Substitutions in a minibinder against a Pseudomonas Knr4/Smi1-like protein

The target was a Knr4/Smi1-like domain-containing protein from Pseudomonas.

Target sequence: MDFEIFERLIDDARQRQPIWFELETDQPPNASQIQHAQQQLNCLLPDDYLRFISRHGGGFFALGTVYSLDPDSSLNLVQLNQQYAALRGQHVLFSDNGCGDLYGFAIRDGRCLPRVSIYRHDDERWSSFAPADFLQFLLAHCVNYQERT

Starting minibinder: MSELRFDPDKDYSFIIDEENGTIEIEHKGEVVRLNLKDFEPYSDEEKRFLKELKKDLEEIARYLMSINLEDPEALLRLYIAIQVIKQISKVLKQ

In silico complex, binder last:
Amino acid sequence: MDFEIFERLIDDARQRQPIWFELETDQPPNASQIQHAQQQLNCLLPDDYLRFISRHGGGFFALGTVYSLDPDSSLNLVQLNQQYAALRGQHVLFSDNGCGDLYGFAIRDGRCLPRVSIYRHDDERWSSFAPADFLQFLLAHCVNYQERT
Amino acid sequence: MSELRFDPDKDYSFIIDEENGTIEIEHKGEVVRLNLKDFEPYSDEEKRFLKELKKDLEEIARYLMSINLEDPEALLRLYIAIQVIKQISKVLKQ
């Protein structure tokens, strides 16, 4: 989806439910930190993820969690992907639901695919997720956005 | 002073003393006192307790955010959880 449309929808959510955004977010990365993270992962991260993290920081995002590139965060993406290396397979983990399931970007040819996948702990396998668009995923899972009226 | 219980399954209680700038947190007989001033030293054991408490409070806060807070008591719990989380974060960054 268009990032500017995503930003306007997030601004609307902040006005309707400001308390959802009261938890401190992680520090947005600079360009050097992005390059370092991609070197450690040995792959390129999706453009929409990088744009989101550079704008919003990550860690907490409203009702959800988005792993960040803040080196001081317990929700640092590189650290969590190293910690959960046995589960990630050919994916970069970027979030979870707090119930044992993981969200990730499948890796192909040294790049993250721009689609959301899910590891379900009950099935112990990766599968497709809907919505697959990262920004639409954030709207659905972090701010309960679902309406068009 | 007020005392609040968050999530009955977690068995946390809080005593807030705004006049003295402290929050006293009790969990299963353990007590930790958060000073709202930034200069109070904390032991490694206290920091470990605060790390676990922060994780529990973050989960509770996200849950409370999701249930459309029409109850003034639930909203107060959410506000206090957020402020306690923020203070713990300052302590753990020292």
């Amino acid at each position: 989806m268009d990032f500017e449309i995503f930003e306007r929808l997030i601004d609307d959510a902040r006005q309707r439910q400001p308390i959802w955004f009261e938890l401190e977010t992680d520090q947005p990365p600079n360009a050097s930190q992005i390059q370092h993270a991609q070197q450690q992962l040995n792959c390129l991260l999706p453009d929409d993820y990088l744009r989101f993290i550079s704008r919003h920081g990550g860690g907490f995002f409203a009702l959800g969690t988005v792993y960040s590139l803040d080196p001081d965060s317990s929700l640092n993406l590189v650290q969590l992907n190293q910690q959960y290396a046995a589960l990630r397979g050919q994916h970069v983990l970027f979030s979870d639901n707090g119930c044992g399931d993981l969200y990730g970007f499948a890796i192909r040819d040294g790049r993250c695919l721009p689609r959301v996948s899910i590891y379900r702990h009950d099935d112990e396998r990766w599968s497709s997720f809907a919505p697959a668009d990262f920004l639409q995923f954030l709207l659905a899972h972090c701010v309960n956005y679902q309406e068009r009226t | 002073m007020s005392e609040l219980r968050f999530d009955p399954d977690k068995d946390y209680s809080f005593i807030i003393d705004e006049e003295n700038g402290t929050i006293e947190i009790e969990h299963k007989g353990e007590v930790v006192r958060l000073n709202l001033k930034d200069f109070e030293p904390y032991s490694d054991e206290e920091k470990r307790f605060l790390k676990e408490l922060k994780k529990d409070l973050e989960e509770i806060a996200r849950y409370l955010m999701s249930i459309n807070l029409e109850d003034p008591e639930a909203l107060l719990r959410l506000y206090i959880a957020i402020q306690v989380i923020k203070q713990i974060s300052k302590v753990l960054k020292q």

All structures and binding effects described here were computed, and experiments would be needed to confirm them.

The first candidate carried M65S+K93Y. Met65, on binder helix 1, lay against target Trp20, Leu23 and Leu63, while Lys93, on helix 2, formed a salt bridge with target Glu24. In predicted binding, the variant underperformed the starting design, which remained the current lead. It could not be placed reliably on the target. Losing either the hydrophobic cover of methionine or the charge pair could have been responsible.

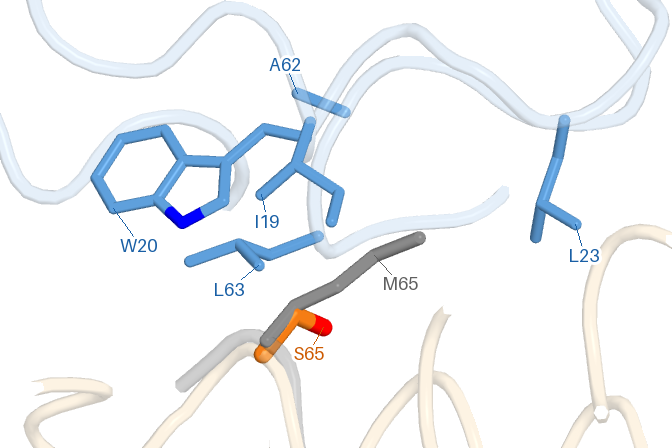
M65S near target Trp20, Leu23 and Leu63, with the old side chain gray, the new one orange and target residues blue. Dashes in these pictures mark polar contacts in a single prediction; only those that persist from model to model count as bonds in the text.

M65A+S66A+L78P replaced the same methionine, its neighbor Ser66, which grazed target Leu63, and Leu78 of helix 2, which rested on target Ile19. This binder was expected to bind less avidly than the current lead, and its placement was uncertain. Alanine probably could not fill the space left by methionine, and proline may have distorted helix 2.

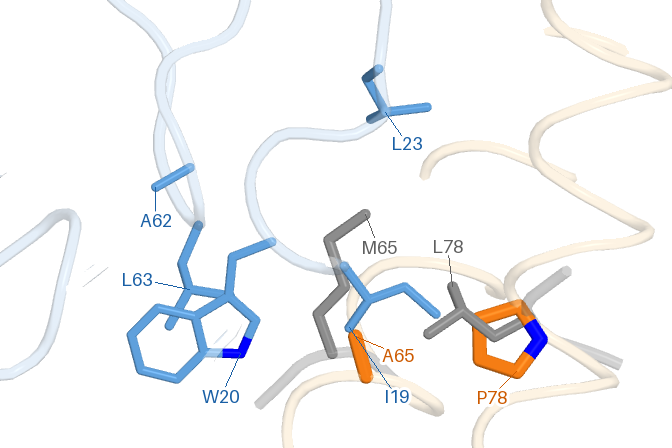
M65A and L78P with target Ile19, Trp20, Leu23 and Leu63.

I82K+Q87V altered binder helix 2, where Ile82 lay against target Glu22 and Gln87 had no consistent partner. Following these substitutions, the binder was predicted to bind less tightly. No dependable complex emerged, so there was no evidence that the new lysine paired with the nearby glutamate.

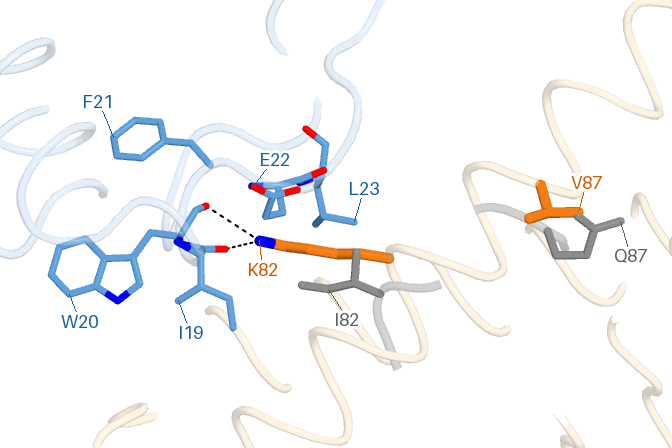
I82K and Q87V with target residues Ile19 through Leu23.

R62E+L75F+L78I changed Arg62 of helix 1, which contacted target Phe60, and two helix 2 leucines: Leu75 brushed target Ile19, and Leu78 sat against it. The variant's computed binding fell short of the current lead's, with no well-defined bound arrangement. The charge reversal or the reshaped hydrophobic surface facing target Ile19 may have been at fault.

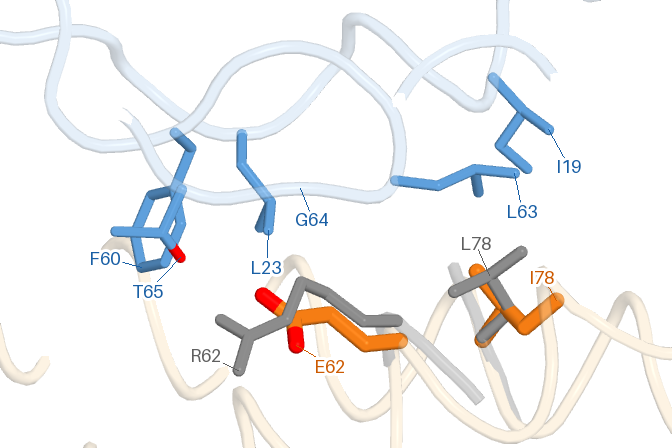
R62E and L78I with target Ile19, Leu23, Phe60 and Leu63.

E58A+S66T modified binder helix 1, where Glu58 lay against target Phe60 and Ser66 only just reached target Leu63. The binder with this pair was expected to bind more avidly, and it became the current lead. Ala58 kept the Phe60 contact, and Thr66 settled against Leu63. Binder Lys54 now touched target Phe60 and hydrogen-bonded to target Ser74, while binder Arg62 gained a hydrogen bond to the backbone of target Ala62. Helix 2 lost its Ile82 contact and its salt bridges to target Glu22 and Glu24. Removing a carboxylate beside an aromatic ring, adding a methyl group beside a leucine, or both apparently outweighed those losses.

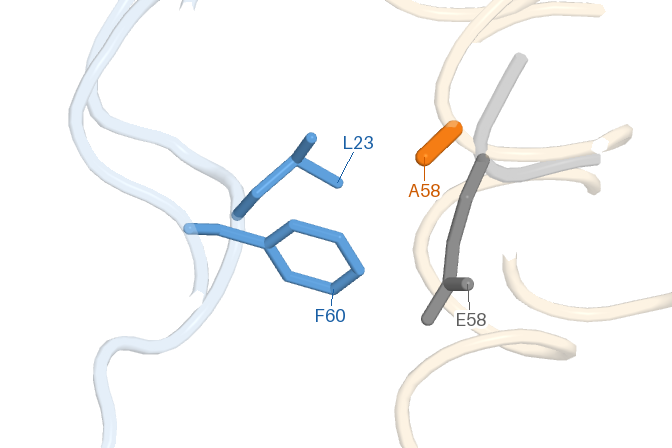
E58A beside target Leu23 and Phe60.

In E59Y+L78V+K86Y, the replaced Glu59 had skimmed target Asn97 and Gly98, Leu78 had rested on target Ile19, and Lys86 had marginal contact with target Glu24. With these changes, the binder was predicted to bind far less tightly, and its position on the target was unresolved. Valine may have been too short to cover Ile19, or the two tyrosines too bulky.

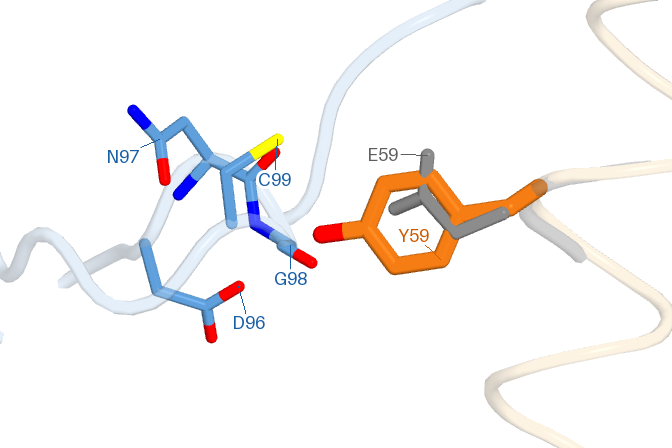
E59Y with target Asp96, Asn97, Gly98 and Cys99.

A58K+A74I+Y79K replaced Ala58, which faced target Phe60, and two helix 2 residues without regular target contacts. This variant underperformed the current lead in modelled binding. The binder shifted, with Lys58 against target Phe60, Lys79 against target Ile19, and Ile74 still unengaged. Binder Arg62 and Ile82 gained packing contacts, but the hydrogen bonds to target Ser74 and the Ala62 backbone disappeared. A long side chain at position 58 may have kept helix 1 from seating closely.

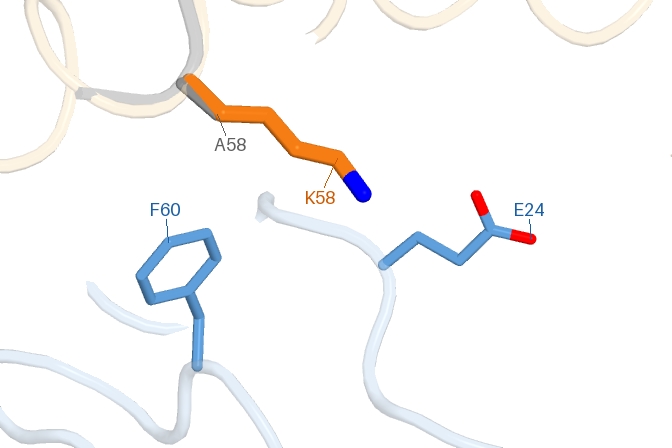
A58K beside target Glu24 and Phe60.

Y12V+R62Q+I85T involved three parts of the binder. Tyr12, on strand 1, made no lasting target contact, and Ile85, on helix 2, touched target Phe60. Arg62 lay along target Leu23, Leu63 and Gly64, hydrogen-bonding to target Thr65 and the backbone of Ala62 through Gly64. The resulting binder was expected to bind more avidly and became the current lead. In a shifted complex, Gln62 kept the packing and the backbone bonds to Ala62 and Gly64, and also reached Phe60. Val12 stayed unengaged, and Thr85 only grazed target Leu23. Binder Lys55 and Glu59 took over from Lys54 on target Phe60, and binder Ala58 met target Leu23. The shorter, neutral glutamine may have seated the helix better despite making fewer hydrogen bonds, although it was not tested alone.

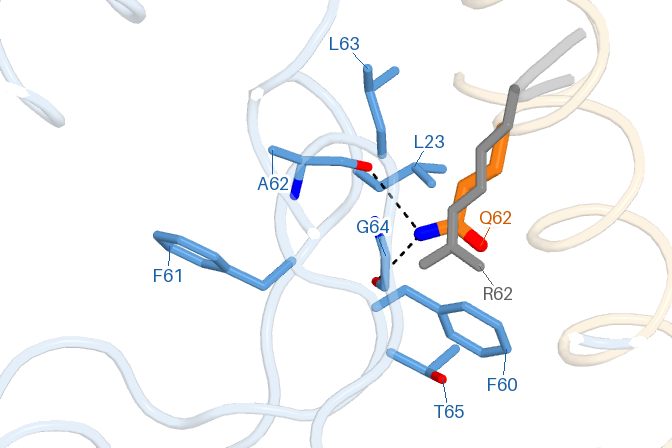
R62Q with target Leu23 and the loop from Phe60 to Thr65.

K51R+K54V+Q62R lay entirely on helix 1. Lys51 touched target Ser74 and hydrogen-bonded to the backbone of target Asp72, Lys54 brushed target Glu24, and Gln62 held the target's Phe60 loop. Following these substitutions, predicted binding was far less tight. Arg51 lacked the Asp72 bond, Val54 met Phe60, and Arg62 recovered its earlier hydrogen bonds. The packing recently gained by binder Lys55, Ala58 and Glu59 was lost, consistent with arginine holding the helix in a less favorable position.

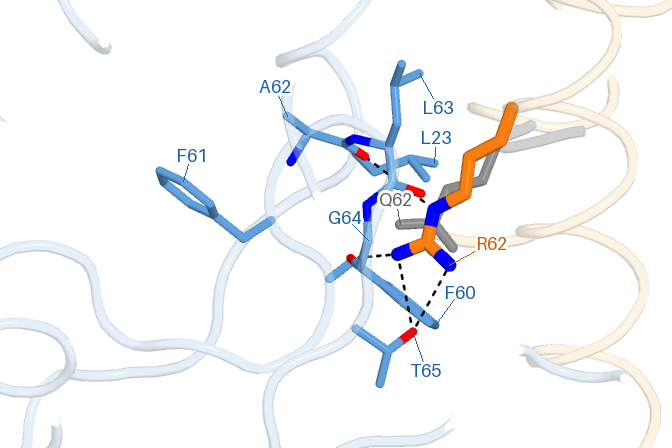
Q62R with target Leu23, Phe60, Ala62, Gly64 and Thr65.

K55E+A61I changed two helix 1 residues, Lys55 against target Phe60 and Ala61 against target Leu23. The variant's predicted binding trailed that of the current lead. Glu55 traded the Phe60 contact for a hydrogen bond to target Ser74, and binder Lys54 formed a salt bridge with target Glu24. Ile61 still touched Leu23, but binder Met65 no longer did. The added polar contacts apparently did not repay the lost hydrophobic packing.

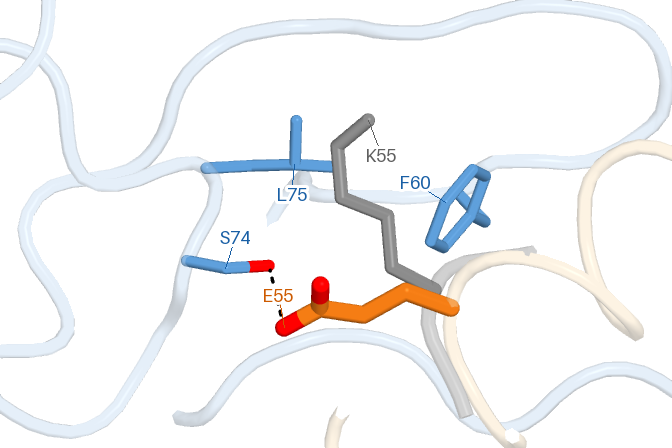
K55E with target Phe60, Ser74 and Leu75.

K51H+A58W+S89Y replaced Lys51, beside target Asp72 and Ser74, Ala58, against target Leu23 and Phe60, and Ser89 of helix 2, which hydrogen-bonded to target Glu24. This binder was expected to bind much less avidly than the current lead, and no reliable complex was obtained. Crowding by tryptophan would fit the poorer results with glutamate and lysine at position 58, though the other substitutions also put hydrogen bonds at risk.

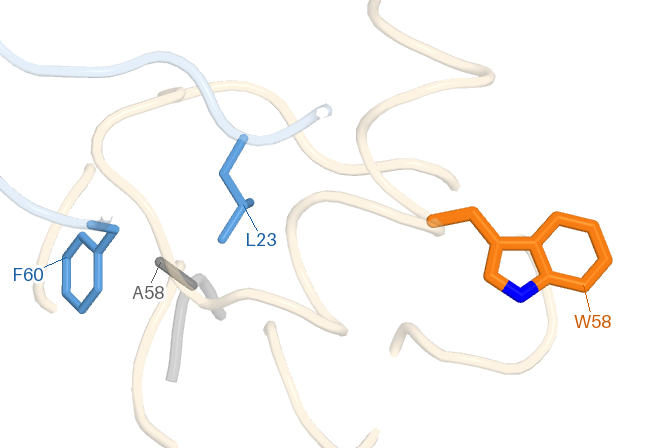
A58W beside target Leu23 and Phe60.

Q62R+K86A exchanged the glutamine on the target's Phe60 loop and removed Lys86, which in the current lead formed a salt bridge with target Glu22. After these changes, the binder was predicted to bind far less tightly and had no settled position. Arginine again accompanied a large decline, but the missing charge pair could also have contributed.

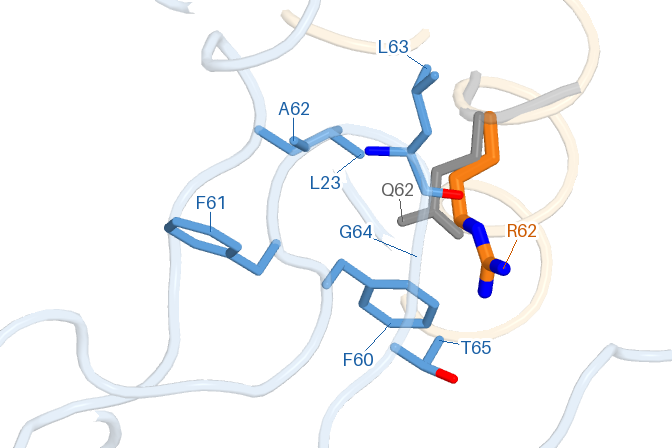
Q62R with target Leu23 and residues Phe60 through Thr65.

L78F+K86V altered two helix 2 contacts, Leu78 on target Ile19 and the salt bridge from Lys86 to target Glu22. In computed binding, the variant underperformed the current lead by a wide margin. Its bound geometry was uncertain. Valine could not preserve the charge pair, and a rigid phenyl ring may have fitted Ile19 less well than leucine did.

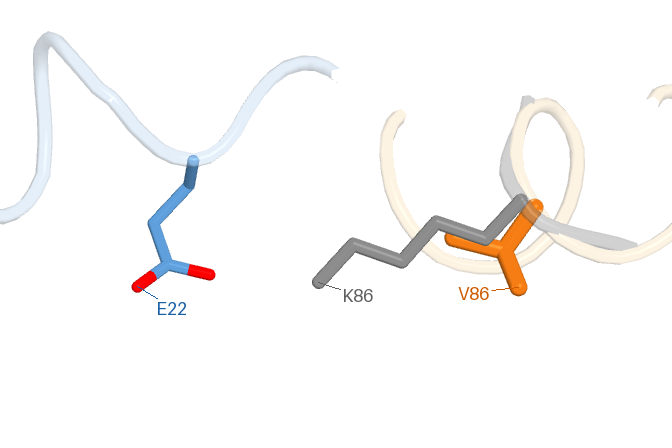
K86V beside target Glu22.

L36A+K55H+Y79Q replaced Lys55, which lay on target Phe60, along with the binder's loop residue Leu36 and helix 2 residue Tyr79, neither of which consistently met the target. The binder with these substitutions was expected to bind more avidly and became the current lead. His55 contacted target Phe60, Ser74 and Leu75 and hydrogen-bonded to Ser74, while binder Gln62 lost touch with target Leu23. The imidazole ring seemed to combine the packing of lysine with the hydrogen bond seen for glutamate. Ala36 and Gln79 stayed out of the interface, although indirect effects could not be excluded.

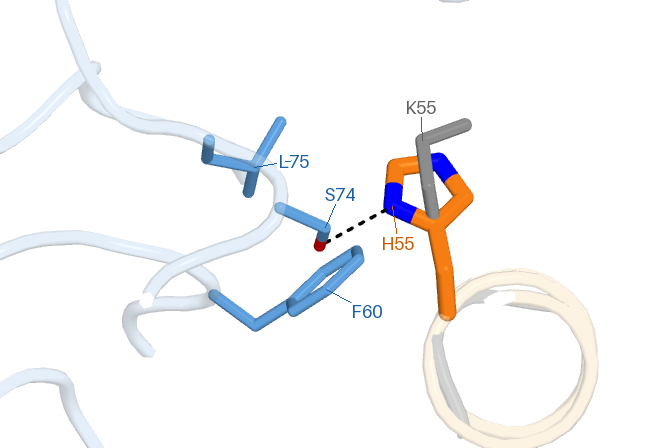
K55H with target Phe60, Ser74 and Leu75.

E59M+A61F+I82N changed binder residues that rested on target Phe60, Leu23 and Glu22, respectively. Following these substitutions, the binder was predicted to bind much less tightly. Met59 kept the Phe60 contact, Phe61 touched target Glu22 and Leu23, and Asn82 hydrogen-bonded to Glu22. As in the candidate containing A61I, binder Met65 lost its hold on Leu23, suggesting that bulk at position 61 interfered with the methionine.

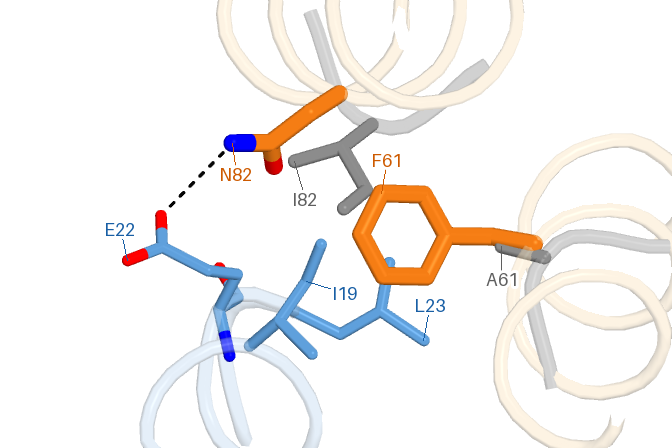
I82N and A61F with target Ile19, Glu22 and Leu23.

H55S+E59R+Q62L replaced three binder residues around target Phe60, of which His55 also bonded to target Ser74 and Gln62 to the target backbone. The variant's modelled binding was below that of the current lead. Arg59 stayed on Phe60 and gained a salt bridge to target Asp96, but Ser55 scarcely reached the target. Leu62 packed against the loop without the backbone hydrogen bonds. The losses at positions 55 and 62 probably exceeded any benefit from the new charge pair.

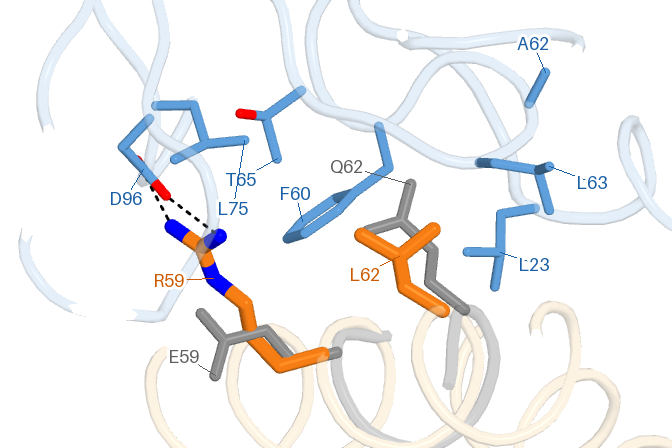
Q62L and E59R with target Phe60, Ala62, Leu63 and Asp96.

S2T+H55L+E59K altered Ser2, a loop residue with no regular target partner, His55, against target Phe60, Ser74 and Leu75, and Glu59, also on Phe60. This binder was expected to bind far less avidly than the current lead and could not be positioned with confidence. Leucine's inability to hydrogen-bond to Ser74 was one plausible cause, and the charge reversal at position 59 was another.

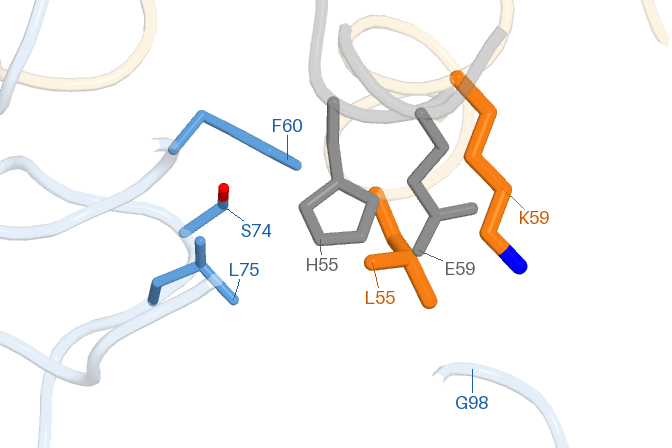
H55L and E59K with target Phe60, Ser74, Leu75 and Gly98.

Q62S+M65Y+S89R replaced Gln62 on the target's Phe60 loop, Ser89 at target Glu24, and Met65, which covered target Trp20, Leu23 and Leu63 and bonded to Trp20 through its own backbone. With these changes, predicted binding was far less tight, and no clear bound arrangement was found. Serine was probably too short to reach the target backbone, while tyrosine and arginine may have crowded their sites.

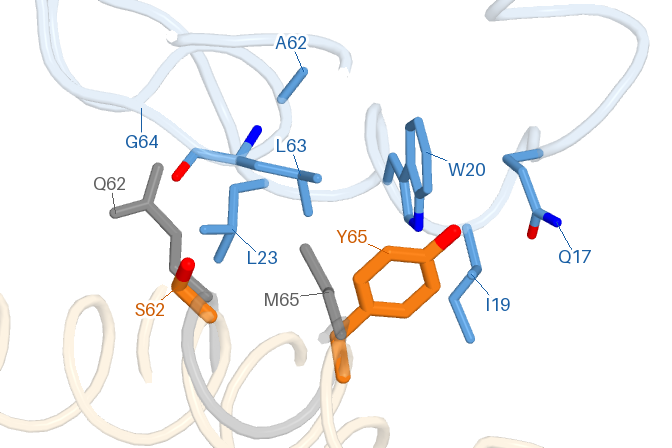
M65Y and Q62S with target Trp20, Leu23, Ala62, Leu63 and Gly64.

The best design overall was the lead established by L36A+K55H+Y79Q, which also retained E58A+S66T and Y12V+R62Q+I85T. It was predicted to bind far better than the starting design, and its interface was modelled with confidence.

Final sequence: MSELRFDPDKDVSFIIDEENGTIEIEHKGEVVRLNAKDFEPYSDEEKRFLKELKHDLAEIAQYLMTINLEDPEALLRLQIAIQVTKQISKVLKQ

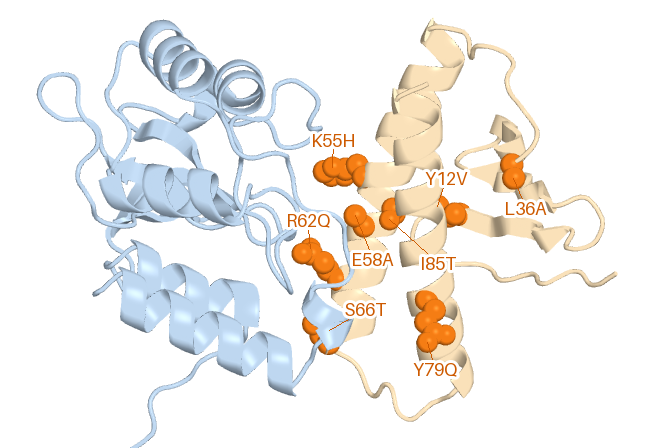
The whole final complex, with the target pale blue, the binder pale orange and side chains that differ from the start as orange spheres.

Overall, the predictions favored a binder whose helix 1 fitted closely over target Trp20, Leu23, Phe60 and Leu63. The preferred binder residues were small alanines at positions 58 and 61, a flexible, hydrophobic methionine at 65, and two side chains that both packed and hydrogen-bonded: histidine at 55 for target Ser74 and its neighbors, and glutamine at 62 for the backbone of target Ala62 and Gly64. Binder Glu59 added contact with target Phe60. On helix 2, aliphatic Leu78 and Ile82 rested on target Ile19 and Glu22, positively charged Lys86 and Lys93 paired with target Glu22 and Glu24, and the small, polar Ser89 hydrogen-bonded to Glu24.

The predictions disfavored candidates that enlarged binder position 58 or 61, exchanged Gln62 for arginine, leucine or serine, or replaced His55, Met65, Leu78 or Lys86. Extra hydrogen bonds or salt bridges did not rescue candidates that gave up helix 1 packing. Because every candidate combined substitutions, these preferences for individual positions remained inferences.